# Nanobody side chains at the interface with a HicB family antitoxin

The target was a type II toxin-antitoxin system HicB family antitoxin from Oscillospiraceae.

Target sequence: MIYSYPGCFFQRPDGKYCVVFSDLNNLAAFGSSFDQALANAVNLLAGYIYNLIMKKERIPEPSDIQTLRPYVGDGYSRAFFQTVNVDVDEYAKYYYNSKTEATVTLPRWLEEYARREQIDISAVIQAYLTERYNKQHTVG

Starting nanobody, numbered sequentially: DVQLQESGGGLVQAGGSLRLSCAASGSISSFIILGWWRQAPGKEREFVARIIGGRNTNLADSVKGRFTISIDSAENTLALQMNRLKPEDTAVYYCFAFDFDRYWGQGTQVTVSS

Folding the sequences together gives this model.
């Protein structure tokens, strides 16, 4: 499944880039060059959308890049919009091949509760850690 | 170093209006993102409104149609016009700016009485 979102690219005078996804709560990636920032933005976007799918949450509609208004600020040497495309299914294939296992210890009553309710403990841990990771990658 | 100072908070009756302003020590037009967040007692800080690149605006669903965010280049300020205020809008309102670093104001109290 291919997802496309406009990225807002901002270049500092020193050549560093920031890519902001305004449709995704200002999810942002950084890089020392355009290529680095784009690569980081692709990975960040793919992981963000994958997490929403796994949590069965609403995926925000992408803005139409043709309707976005030009930037008027002067604190950066370049600013432009560019669509960032990700194949989340290809991301998921890579993600599954990179899996590892961890052992957790739970109080008996929590293990029994999770078992009776058919709660997938691995899914719960993944959702929490991914949410924490995504919060660390928003700029406000 | 950038300093942000909010003003315009206060006590207002439900249905009333307030205009918040945020003054910046540097040029307001140099920031990638400018915005307003708020925090009610016992709650997490929540997004209210933002401007990206001086043009692209987003508002939280809870304030759409009632609040307007704008930049006043002549005064070098970010403004939040708040109309049809509700008691649920009671919070400390924080000015936010981003230019690869994050900057927050100290906050201004808005209290909406029923």

All structures and binding effects described here were computed, and none was measured.

## The hydrophobic contacts and CDR2

In step 1, I32L/F98L underperformed the starting nanobody in silico. Binder I32 had packed against target F10 and Y76, and binder F98 against target C18, F30 and V139. The variant could not be placed reliably. Leucine keeps the hydrophobic character but changes the branching at 32 and removes the ring at 98, so shape may have mattered.

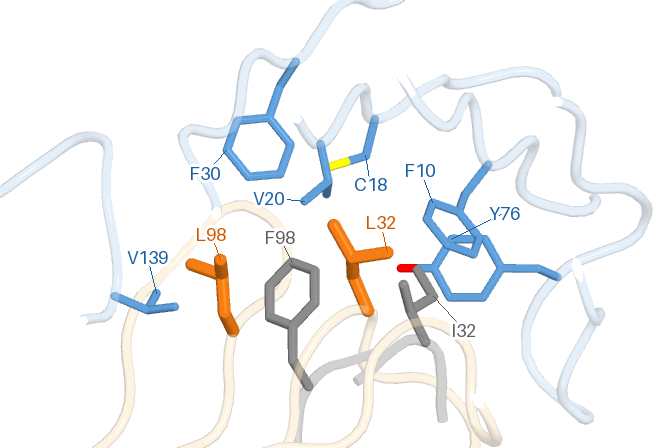
I32L/F98L near target F10, C18, F30 and Y76, with old side chains gray, new ones orange and target residues blue. These views use one predicted model apiece and draw its polar contacts as dashes; the text counts only contacts that most of the models share.

Step 2, I52L/R55S, decreased predicted affinity. In CDR2, I52 had rested on target F10 and S22, and R55 on target R69 and V72. Serine removes a positive charge beside R69 but also most of the packing surface. With the binding mode uncertain, neither swap could be singled out.

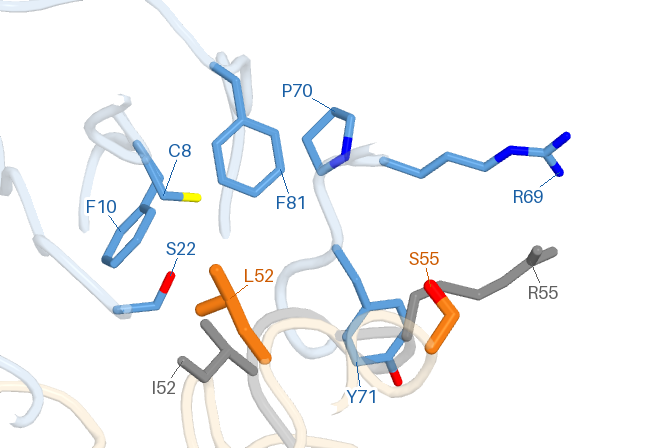
I52L/R55S beside target F10, S22 and R69.

R50K/I52A underperformed in step 3. Binder R50 had packed on target N26 and G140 and hydrogen-bonded to the G140 backbone, while alanine would retain little of I52's reach toward target F10. No dependable pose emerged, and the starting design remained the running best.

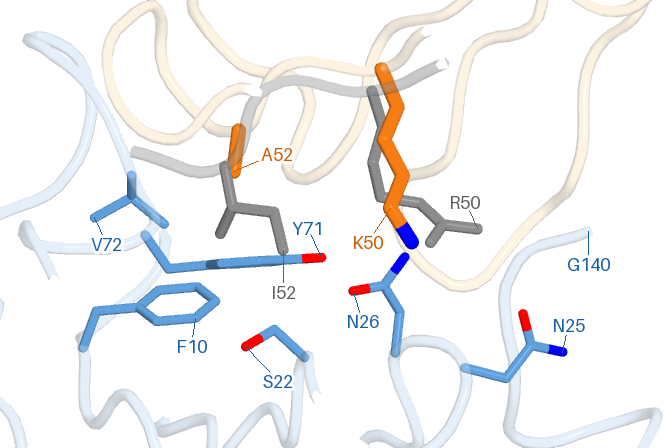
R50K/I52A with target F10, S22, N26 and G140.

## CDR1, CDR3 and the target's C-terminus

Step 4, S30H/R102Q, outperformed the start in silico and became the running best. Binder S30 had only grazed target D74 and G75, whereas H30 hydrogen-bonded to the D74 backbone, packed on target Y76 and bonded to it through its own backbone. In CDR3, Q102 exchanged arginine's bond to the target T138 backbone for one to the G140 backbone, and packed on V139.

Elsewhere, binder I33 reached target V20, and binder R50 gave up its G140 bond for bonds to target N26 and the S22 backbone. A closer fit at either swapped position could explain the gain.

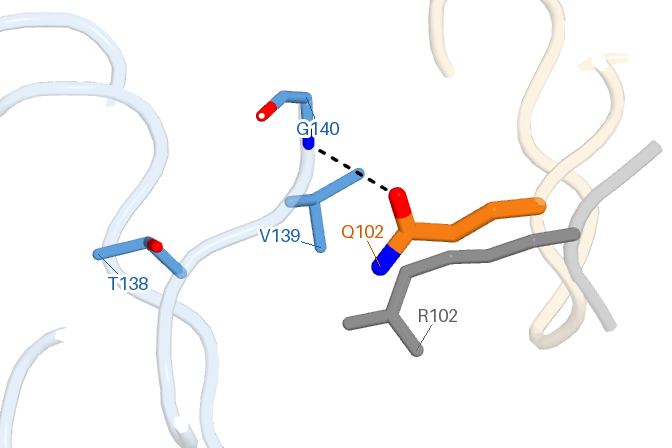
R102Q next to target T138, V139 and G140.

With I32W/D99F in step 5, predicted affinity decreased sharply. No reliable complex was modelled. Tryptophan may have been too bulky for the space binder I32 filled against target F10 and Y76. However, binder D99, which had only brushed Y76, simultaneously lost its charge and gained a ring.

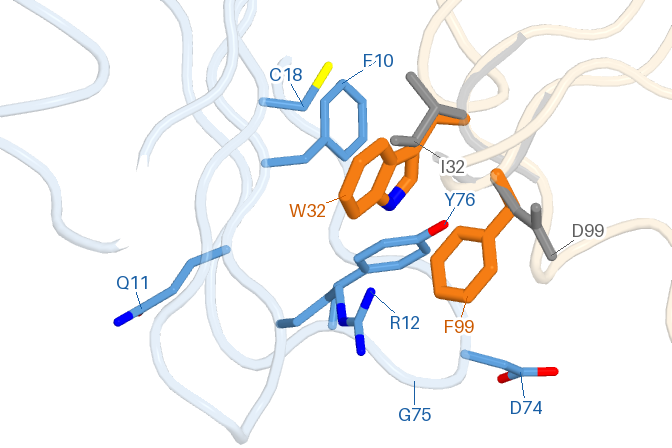
I32W/D99F laid onto the earlier design's pose, near target F10, R12 and Y76.

Step 6 introduced I32T/F100L, which underperformed by a wide margin. Binder F100 had lain against target R12, K16, Y17, C18, F30 and Y76, a broad surface that leucine would probably cover less well. Threonine also put a hydroxyl into the hydrophobic contact at binder position 32. The pose was too uncertain to show either effect.

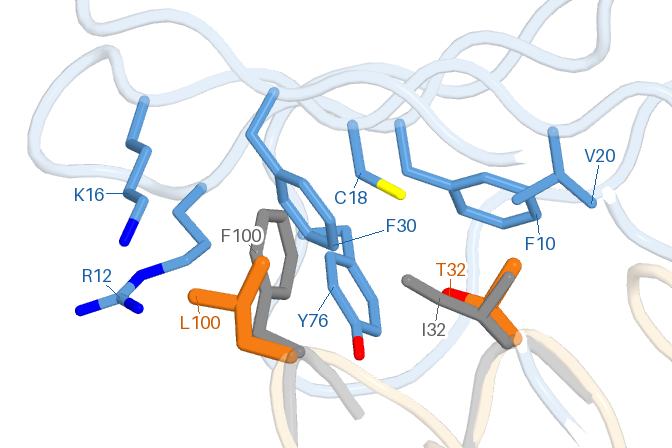
I32T/F100L superimposed on the earlier pose, with target F10, R12, C18, F30 and Y76.

A large decrease in predicted affinity followed F96N/D99L in step 7. Binder F96 had covered target V139 and G140, and a small polar amide is a poor substitute for that ring. The variant lacked a trustworthy pose, and losing binder D99 may also have contributed despite its marginal contact with target Y76.

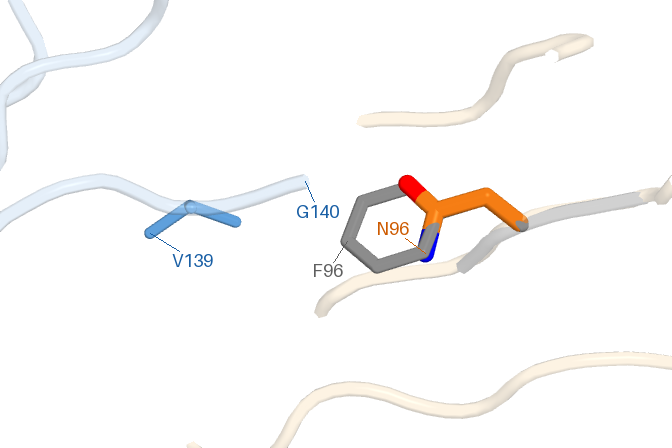
F96N overlaid on the earlier pose at target V139 and G140.

## The target's R69–Y76 loop and the S22/N26 site

In step 8, S29N/G53E underperformed the running best. Binder S29 had held target D74 through hydrogen bonds, one of them between backbones, and binder G53 had sat in light contact with target F10 and Y71. Asparagine could have disturbed the bonding geometry, or glutamate could have crowded the aromatic rings with a charge. The placement was too doubtful to decide.

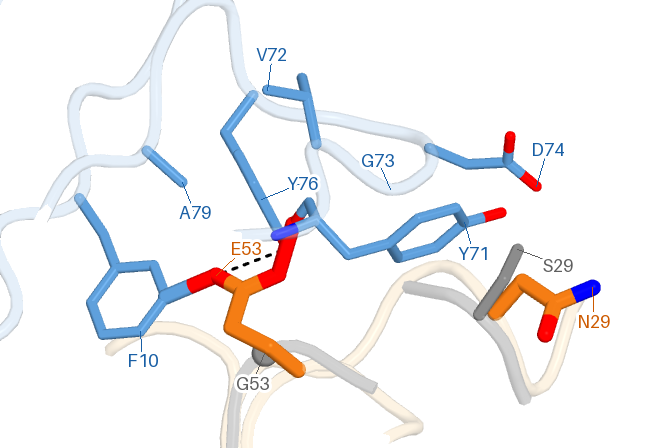
S29N/G53E near target F10, Y71, V72 and D74.

Step 9, I33L/R55Q, increased predicted affinity and was carried forward. Binder L33 kept isoleucine's contact with target N26 but left V20 and V139. Binder R55 had packed on target R69 and Y71 and bonded to R69 through its backbone, bringing two positive charges together. Neutral Q55 packed on R69 and V72, plausibly relieving that repulsion, although the swap was not tested alone.

Binder G53 regained a backbone bond to target V72 present in the starting design, and the I32 backbone bonded to target Y76. Binder H30, N56 and Q102 lost packing on target Y76, F81 and V139, respectively.

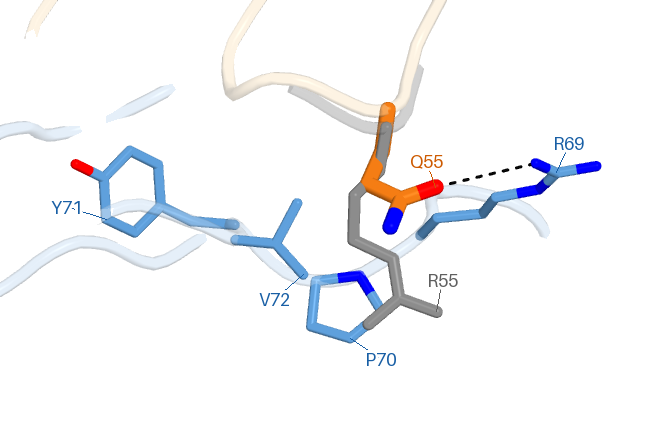
R55Q alongside target R69, Y71 and V72.

Predicted affinity decreased steeply with G53Y/D99S in step 10, and no credible pose remained. Binder G53 had been bonded backbone to backbone with target V72, a close approach that may leave no room for tyrosine. Binder D99, still at the edge of target Y76, was replaced too, so the cause stayed ambiguous.

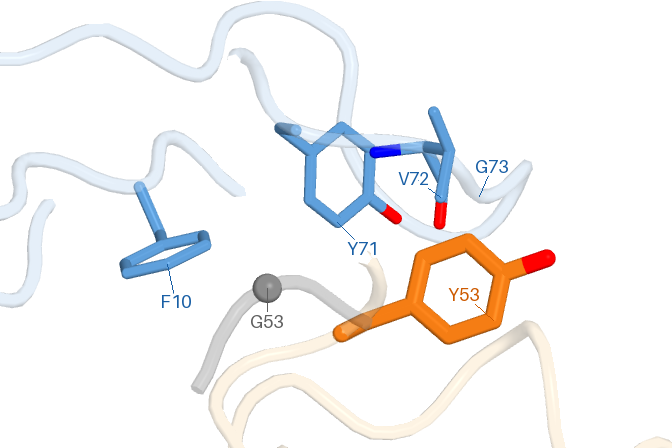
G53Y laid onto the earlier pose, beside target F10, Y71 and V72.

Step 11, R50K alone, outperformed the running best in silico and replaced it. Binder K50 preserved arginine's bonds to target N26 and the S22 backbone, and added a further bond to S22 and packing on N26. Binder N58 also bonded to S22 and Q102 returned to target V139, while the I32 backbone bond to target Y76 disappeared. Lysine's compact charged tip apparently suited this polar site. This points to I52A as the likelier liability in step 3, although the background differed.

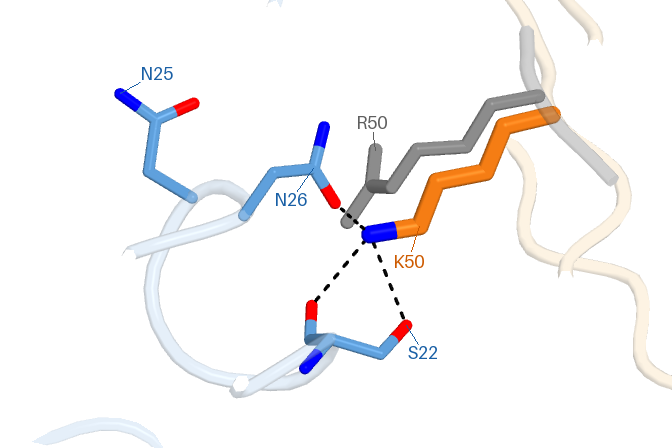
R50K with target S22, N25 and N26.

In step 12, Q55V decreased predicted affinity. Binder V55 packed on target R69 and V72 just as glutamine had, so the contacts did not explain the loss. Neutrality alone was evidently insufficient, and a longer polar side chain may sit better beside arginine.

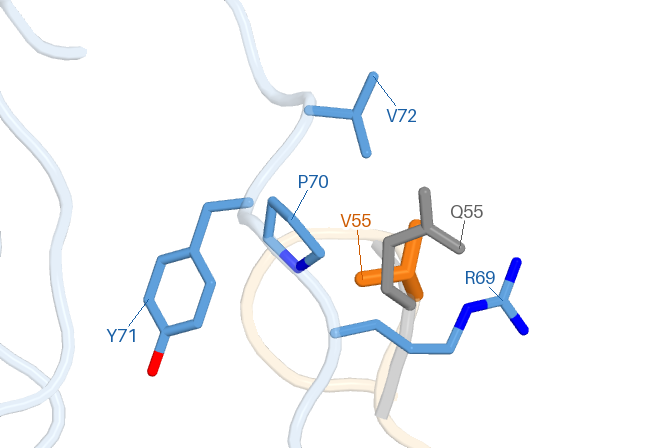
Q55V against target R69 and V72.

S27R, in step 13, left predicted affinity essentially unchanged and was not retained. Binder S27 had hardly reached target D74, whereas R27 formed a salt bridge with it. Binder H30 also packed on target Y76, and Q55 bonded to target R69. The cost of desolvating and ordering an arginine may have offset these additions.

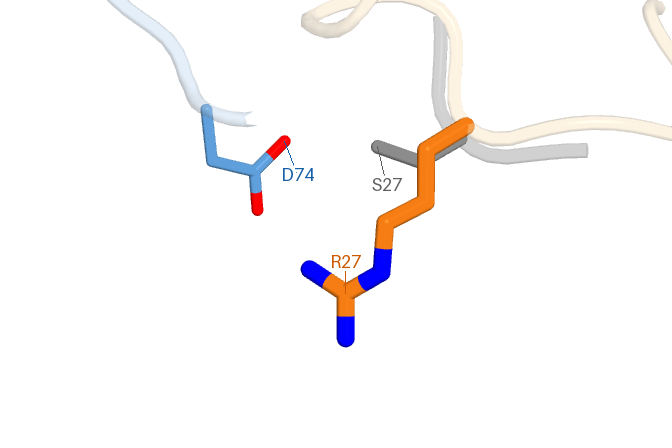
S27R near target D74.

Step 14, G53I/Q55R, underperformed heavily. Binder I53 packed on target C8, F10, P70, Y71 and F81 but forfeited glycine's backbone bond to V72, and the restored R55 made only glancing contact with target R69. Although binder H30 gained packing on target Y76, S29 lost a bond to target D74, K50 lost one to S22, and I52 left C8. Added bulk may have displaced CDR2, with the returning positive charge another possible cause.

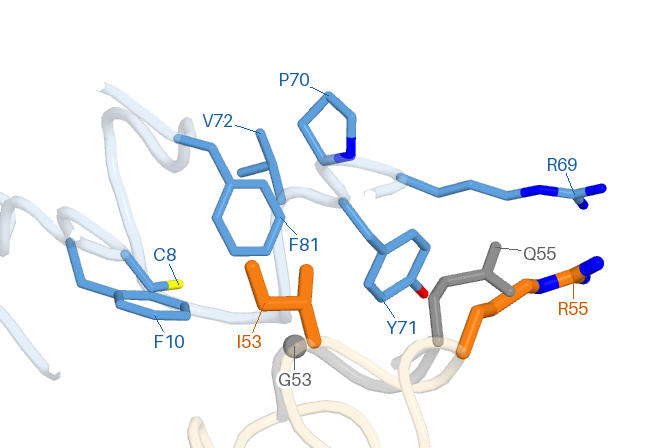
G53I/Q55R among target C8, F10, R69, Y71, V72 and F81.

## The target surface around R12, C18 and F30

In step 15, F100Y alone caused a large decrease in predicted affinity. Binder F100 had been surrounded by target R12, K16, Y17, C18, F30 and Y76, and the tyrosine variant could not be positioned with confidence. A single added hydroxyl may have clashed or been buried without a partner, suggesting a closely fitted site.

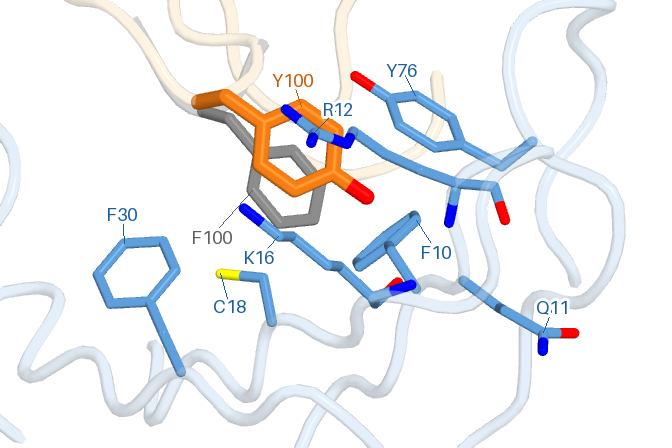
F100Y superimposed on the earlier pose, amid target R12, K16, C18, F30 and Y76.

## The interface as a whole

The best design was that of step 11, carrying S30H/I33L/R50K/R55Q/R102Q. It far outperformed the start in silico, and its interface was modelled with confidence.

Final nanobody: DVQLQESGGGLVQAGGSLRLSCAASGSISHFILLGWWRQAPGKEREFVAKIIGGQNTNLADSVKGRFTISIDSAENTLALQMNRLKPEDTAVYYCFAFDFDQYWGQGTQVTVSS

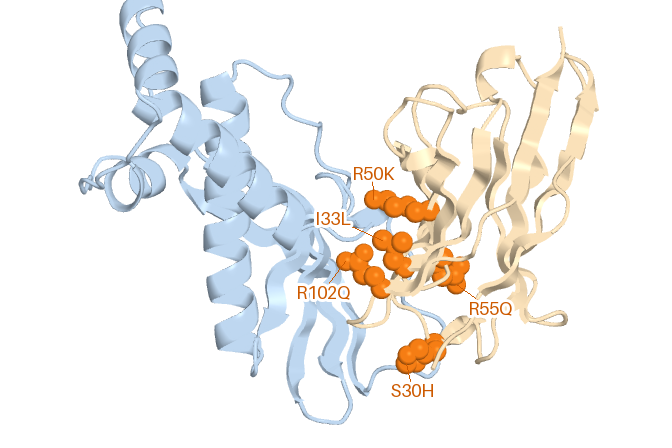
The final complex, with the target pale blue, the binder pale orange and side chains that differ from the start as orange spheres.

The predictions favor a closely fitted hydrophobic center: binder F100 and F98 over target C18 and F30, I32 and I52 against target F10, and F96 with W37 and W104 at the target's C-terminus. Around it they favor polar partners, namely binder K50 and N58 at target S22, S29 at D74, uncharged Q55 beside R69 and Q102 at the G140 backbone. Binder G53, with no side chain, bonds to the target V72 backbone, while H30 and L33 pack on target G75 and N26.

Single swaps support lysine over arginine at binder position 50, glutamine over valine at 55 and phenylalanine over tyrosine at 100. Paired swaps caution, less conclusively, against a side chain at 53, a positive charge at 55, or replacing I32, I52, F96, F98 or D99. Extra contacts were not enough in themselves, as a new salt bridge to target D74 brought no predicted benefit.